# Nanobody recognition of an MqsR family toxin

The target is a type II toxin-antitoxin system MqsR family toxin from Pseudomonadota.

Target sequence: MPVKRTPHHDLKAIQAKFADVDTLEITSKAARDAQKIGYSLEDIVDVVQALEPGDFIKSETAHNPPNHRLWHDTYNIPCDGLWLYLKFAGETLIDVVLTSFKEV

Starting nanobody, numbered sequentially rather than by an antibody scheme: QVQLVESGGGLVQAGGSLRLSCAASGSDYIINTMGWYRQAPGKQRELVAAISVDGLTSYGDFVKGRFTISRGNAKNTVYLQMNSLSVEDTAVYYCAAMASGNGGDNDPYWGQGTQVTVSS

Here is the predicted structure of the unmutated complex.
């Protein structure tokens, strides 16, 4: 399974795409998980905008089911009394979605 | 593989202080964010403090300014200064670290834990 030490999806491009609630692409699960820890959609956008290159952990292709074209970019960031975990998944920037937003 | 070794725990009187240390070793990876969680018997593990590579910090609400996380010059060592301790701070304290280039899992590496016991 390919794993990379650099983002597959350019962080600046992700931040531009997800610059407000109306453009945020997020799964129902990630939104519910964020709500459970007190994050509204607006708060999620703010956290995405706060990401820096040093928050990146890894990029790897999907495991369940395996898909060599679907890349998961994982970030973590200390924020608001929490240590947060975010994951962006997609083949390209066009179809990328925030699929995880939860506590580490 | 990354191994985390905690030190500095022990028994202290209420109102006292302790300083915890955690060192990452054997690293073929870049150590990213490091932090401390704690767990008391019968309770869920909870964040005490985390610090990013760039020095951004986050503290659990219960800390209320009493604890300070800091990071050593080499960035593979983290410290937790714990002041004004109370009985409610009694727990096992675990060091945790996220490392770039970890294959397979996005889970943090965990230390073995160090016991902190605060007596009244």
């Amino acid at each position: 399974m390919p794993v990379k030490r650099t983002p597959h999806h350019d962080l600046k491009a992700i931040q531009a795409k997800f610059a407000d609630v109306d453009t945020l692409e997020i799964t129902s699960k990630a939104a519910r998980d964020a709500q459970k820890i007190g994050y509204s959609l607006e708060d999620i956008v703010d956290v995405v905008q706060a990401l820096e290159p040093g928050d990146f952990i890894k990029s790897e292709t999907a495991h369940n089911p395996p898909n060599h074209r679907l890349w998961h970019d994982t970030y973590n960031i200390p924020c608001d009394g929490l240590w947060l975990y975010l994951k962006f998944a997609g083949e390209t920037l066009i179809d990328v979605v925030l699929t995880s937003f939860k506590e580490v | 593989q990354v191994q985390l070794v905690e030190s500095g725990g022990g028994l202290v009187q209420a109102g006292g202080s302790l300083r915890l240390s955690c060192a990452a070793s054997g690293s073929d990876y870049i150590i990213n964010t490091m932090g401390w969680y704690r767990q008391a018997p019968g309770k869920q593990r909870e964040l005490v403090a985390a610090i990013s590579v760039d020095g951004l910090t986050s503290y659990g609400d219960f800390v209320k300014g009493r604890f300070t996380i800091s990071r050593g010059n080499a960035k593979n060592t983290v410290y937790l200064q714990m002041n004004s301790l109370s009985v409610e701070d009694t727990a096992v304290y675990y060091c945790a670290a996220m490392a770039s280039g970890n294959g397979g899992d996005n889970d943090p590496y965990w230390g073995q834990g160090t016991q902190v016991t605060v007596s009244s």

All structures here are computer models, and all effects on binding are predicted from them, not measured.

## The CDR3 and CDR2 loops

Round 1 makes the CDR3 mutation G104E, and predicted affinity is lower than for the starting design. The glycine only grazes target K58 and E60. The glutamate variant cannot be placed reliably, so no new contacts are available to explain the loss.

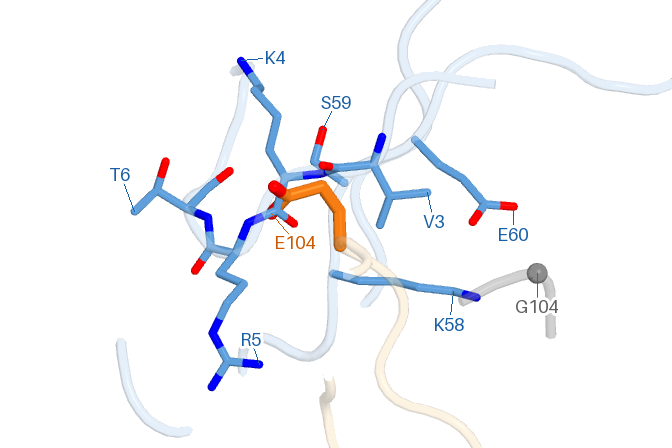
G104E overlaid on the earlier pose near target K58 and E60, with the old side chain gray, the new one orange and target residues blue. Each close-up shows one of several predicted models, with close polar atoms joined by dashes; the text follows the consensus of the predictions, so the two can differ.

In round 2, S100D, also in CDR3, is predicted to weaken binding. The serine lightly touches target F56 and I57, while the aspartate variant has no dependable pose to interpret. The starting design remains the running best.

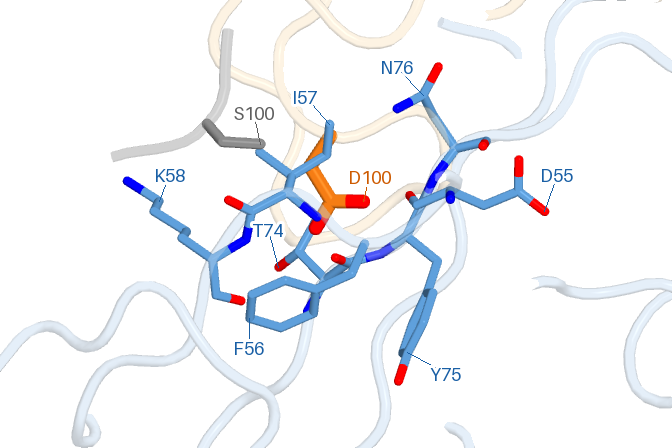
S100D overlaid on the earlier pose, near target F56, I57 and K58.

Round 3 brings L56R in CDR2, and predicted affinity is much higher. Leucine rests against target I77, whereas arginine lies along target E52 and forms a salt bridge with target D55. A long, positively charged side chain probably suits this acidic patch better than a hydrophobic one. L56R is carried forward.

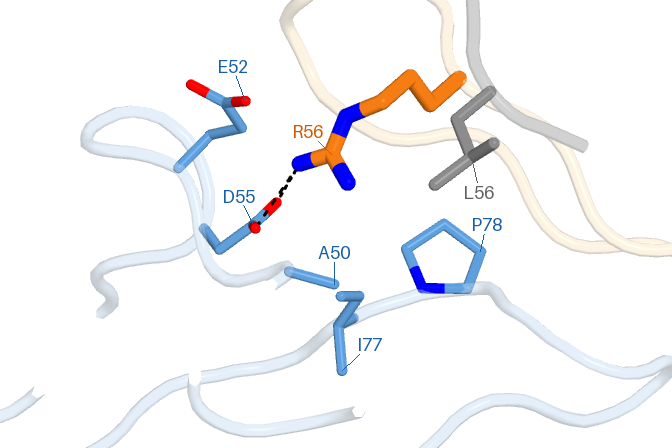
L56R with target E52, D55 and I77.

## CDR3 beside target R5 and K58

Round 4 repeats S100D, now alongside L56R, and it is predicted to strengthen binding. The serine's hydrogen bond to the backbone of target I57 gives way to packing and a salt bridge with target R5. Only L56R distinguishes this variant from that of round 2, so the CDR2 arginine may settle the binder in a pose that lets the charges pair. S100D is kept.

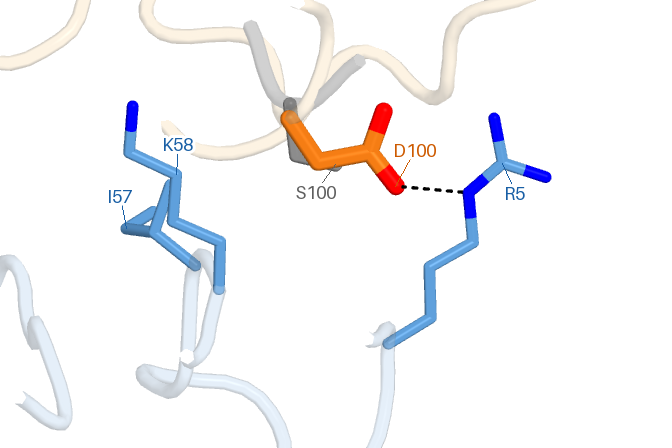
S100D with target R5, I57 and K58.

With G101L in round 5, predicted affinity is much lower. Glycine skims target K58, while leucine packs against target V3 and R5, and binder D28 loses a backbone hydrogen bond with that arginine. The extra packing may not repay the loss of glycine's flexibility in the loop.

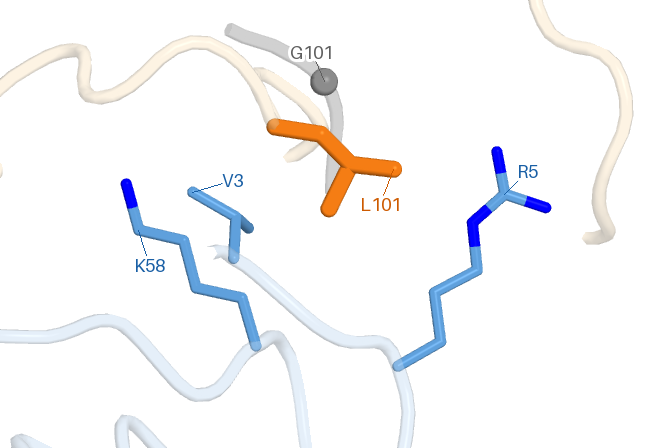
G101L with target V3, R5 and K58.

Round 6 returns to G104E, and this time predicted affinity is higher. The glycine brushes target K58 and the glutamate holds no steady contact, but binder N106 gains a hydrogen bond to the backbone of target E103. The benefit seems indirect, perhaps through loop shape, and depends on the background. The running best now carries L56R/S100D/G104E.

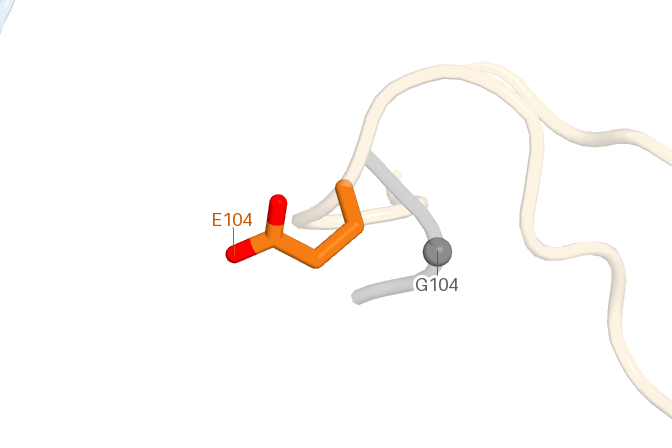
G104E with the old binder overlaid on the new pose and no target residue near enough to draw.

## Around target G54, I57 and P78

In round 7, the CDR2 mutation D54K is predicted to weaken binding greatly. The aspartate sits near the like charge of target D55, yet lysine finds no salt bridge and hardly reaches target G54. Binder R56 gains contacts, but binder N32 loses its hydrogen bond to the backbone of target G54, which may outweigh the relief from repulsion.

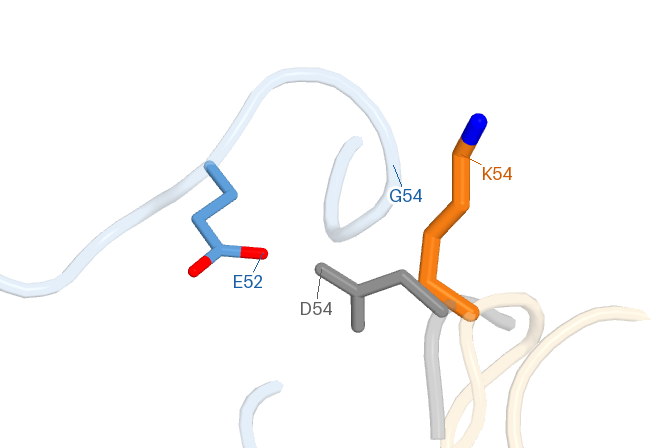
D54K with target E52 and G54.

Round 8 tests T33Q in CDR1, and predicted affinity is lower. Threonine simply packs against target W83, whereas glutamine hydrogen-bonds to target D55, N76 and W83. Its neighbor, binder N32, loses both the bond to target G54 and its packing against target I57. The longer side chain seems to gain contacts at that neighbor's expense.

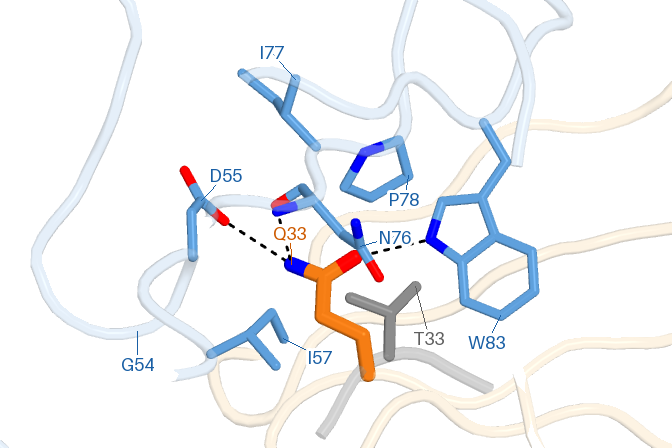
T33Q with target D55, I57, N76 and W83.

D100K, in round 9, is predicted to weaken binding. The CDR3 aspartate's salt bridge with target R5 disappears, and lysine leans on target I57 instead. A positive side chain cannot supply the opposite charge that this arginine appears to favor.

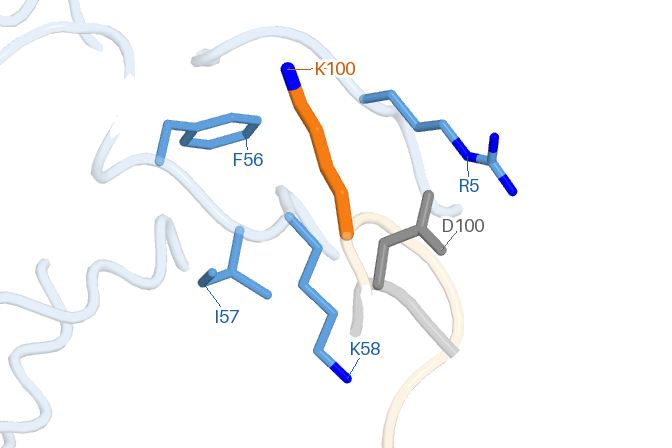
D100K with target R5 and I57.

Round 10 introduces T57K in CDR2, and predicted affinity is much lower. Both side chains make only glancing contact with target P78, and binder R56 even gains a salt bridge with target E52. The contacts do not explain this result.

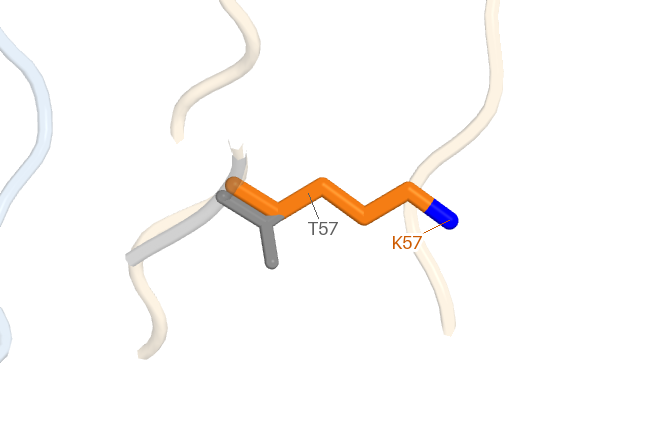
T57K, with no target residue near enough to draw.

In round 11, the CDR1 mutation N32Q is predicted to weaken binding sharply. Asparagine hydrogen-bonds to the backbone of target G54 and F56 and packs against target I57; glutamine keeps only the packing. Both carry an amide, so one extra methylene probably moves it out of register with the target backbone.

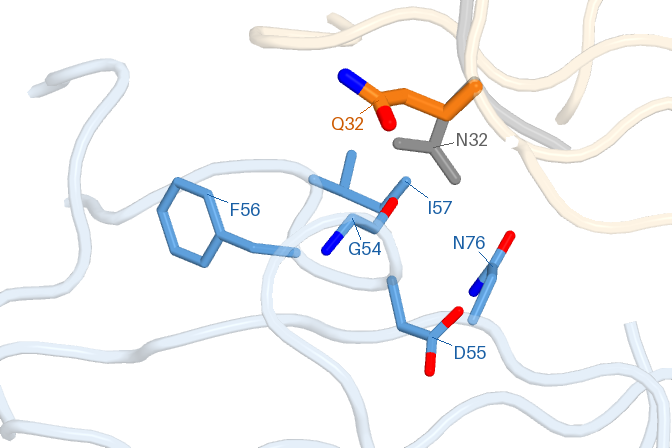
N32Q with target G54, F56 and I57.

## Around target W83 and along CDR3

Round 12 places M98R in CDR3, and predicted affinity is far lower. Methionine nestles among target I57, N76 and V104, while the arginine variant yields no trustworthy pose. Burying a charge in these largely nonpolar surroundings is plausibly costly.

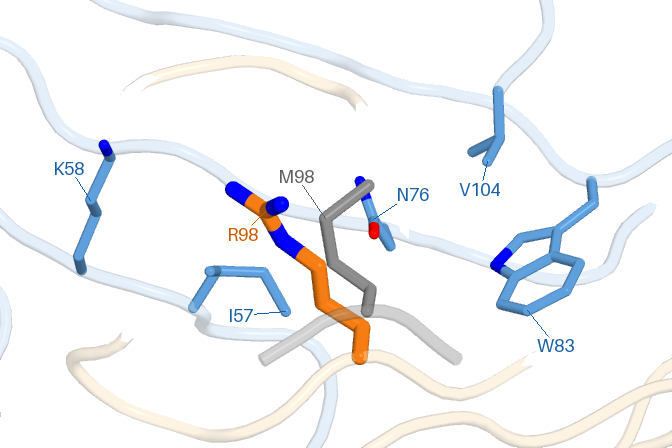
M98R with target I57, N76, W83 and V104.

A96M, in round 13, is predicted to weaken binding greatly. The alanine, at the base of CDR3, sets its methyl group against target W83. The methionine variant's placement is uncertain, but there may be too little room for a longer side chain.

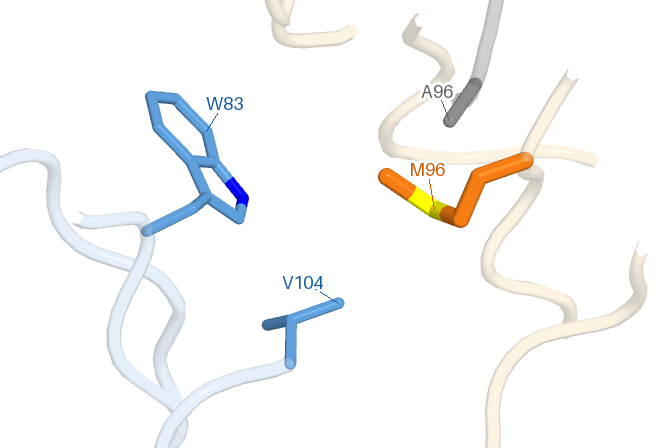
A96M with target W83 and V104.

With D100Y in round 14, predicted affinity is much lower. Tyrosine packs against target R5, F56 and I57 and hydrogen-bonds to that arginine's backbone. The salt bridge is gone, however, as is the packing of binder I30 against target R5 and binder M98 against target V104. Broad aromatic contact appears a poor substitute.

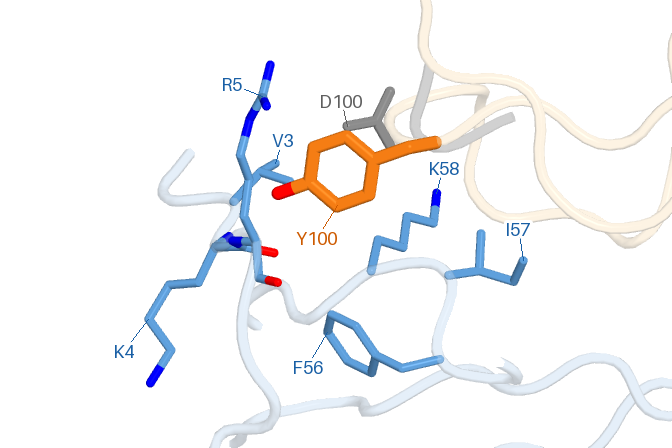
D100Y with target R5, F56 and I57.

Round 15 makes G35N at the end of CDR1, which is predicted to weaken binding severely. Glycine lies just within reach of target W83, and the asparagine variant cannot be positioned with confidence. A side chain here may crowd the tryptophan ring.

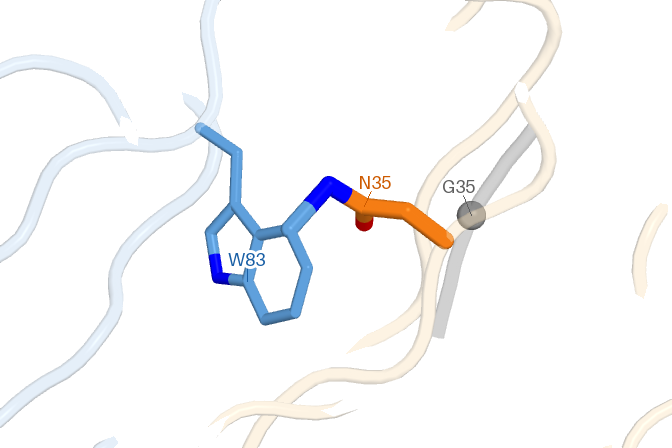
G35N with target W83.

For A96Y, in round 16, predicted affinity is far lower. Alanine fits against target W83, whereas the tyrosine variant has no reliable pose. Together with A96M, this suggests a size limit that applies to flexible and aromatic side chains alike.

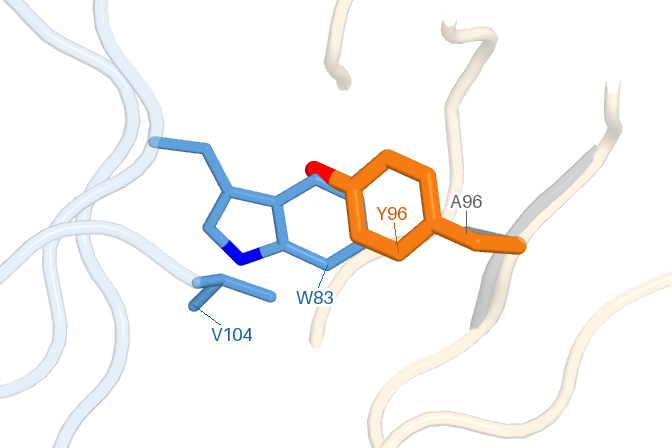
A96Y overlaid on the earlier pose, near target W83 and V104.

In round 17, D100G is predicted to weaken binding greatly. Glycine gives up the salt bridge with target R5 and scarcely meets target I57, while binder N106 loses its bond to the backbone of target E103. With binder R56 present, serine, lysine, tyrosine and glycine all trail aspartate here, pointing to negative charge as the useful feature.

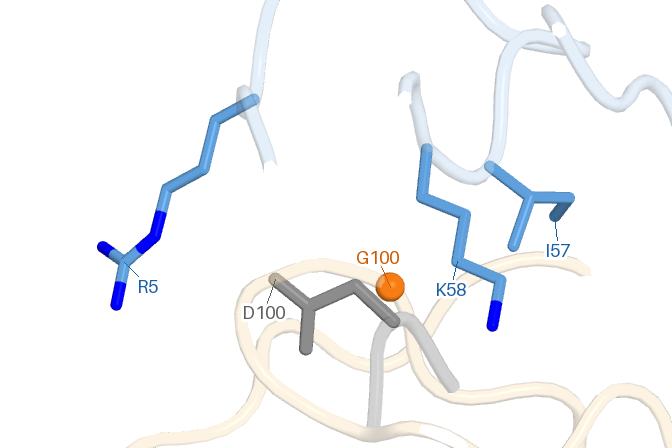
D100G with target R5, I57 and K58.

Round 18 tests G35A, and predicted affinity is much lower. Alanine packs against target W83, which glycine only brushes. Binder M98 and P108 also gain contact with that ring, while binder I30 loses its packing against target R5. As with G35N, crowding is plausible: even a methyl group may shift how the two proteins sit together.

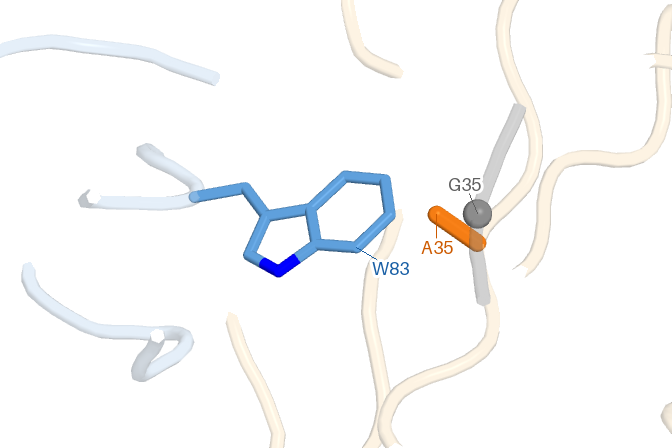
G35A with target W83.

In round 19, the CDR3 mutation D105I is predicted to weaken binding. Aspartate packs against and hydrogen-bonds to target Y85, and forms salt bridges with target K87 and K102. Isoleucine retains only the packing, so the lost polar network probably accounts for the decline.

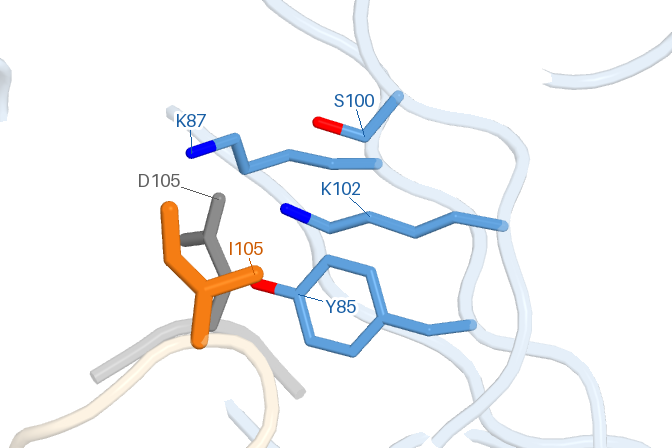
D105I with target Y85, K87 and K102.

## The whole interface

The overall best design carries L56R/S100D/G104E, and its predicted affinity is much higher than that of the start. Its interface is modelled with confidence.

Final sequence: QVQLVESGGGLVQAGGSLRLSCAASGSDYIINTMGWYRQAPGKQRELVAAISVDGRTSYGDFVKGRFTISRGNAKNTVYLQMNSLSVEDTAVYYCAAMADGNGEDNDPYWGQGTQVTVSS

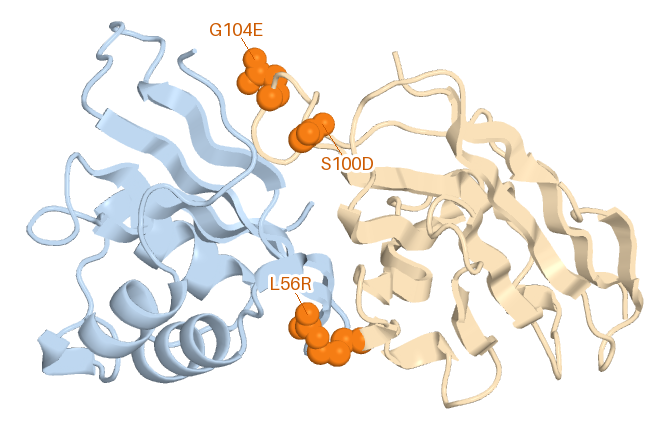
The final complex, with the target pale blue, the binder pale orange and the side chains of L56R/S100D/G104E as orange spheres.

The predictions favor a binder that answers the target's charged patches: arginine at binder position 56 for target D55, aspartate at 100 for target R5, and aspartate at 105 for target K87 and K102. Context matters, since binder D100 is favored only once R56 is present, and binder E104, which has no steady partner, is favored alongside both but not alone.

Around target W83, the models prefer small binder residues: glycine at 35, alanine at 96 and threonine at 33. Binder Y37, L47 and A50 also pack against this ring, and binder S58 hydrogen-bonds to the nearby target backbone, though these positions go untested. Binder position 32 favors the short amide of asparagine for its backbone hydrogen bonds, and position 98 favors nonpolar methionine over arginine.

The predictions disfavor added bulk beside target W83, leucine in place of binder G101, and lysine at binder positions 54, 57 or 100. Extra contacts alone are a poor guide, especially when they displace an existing salt bridge or backbone hydrogen bond.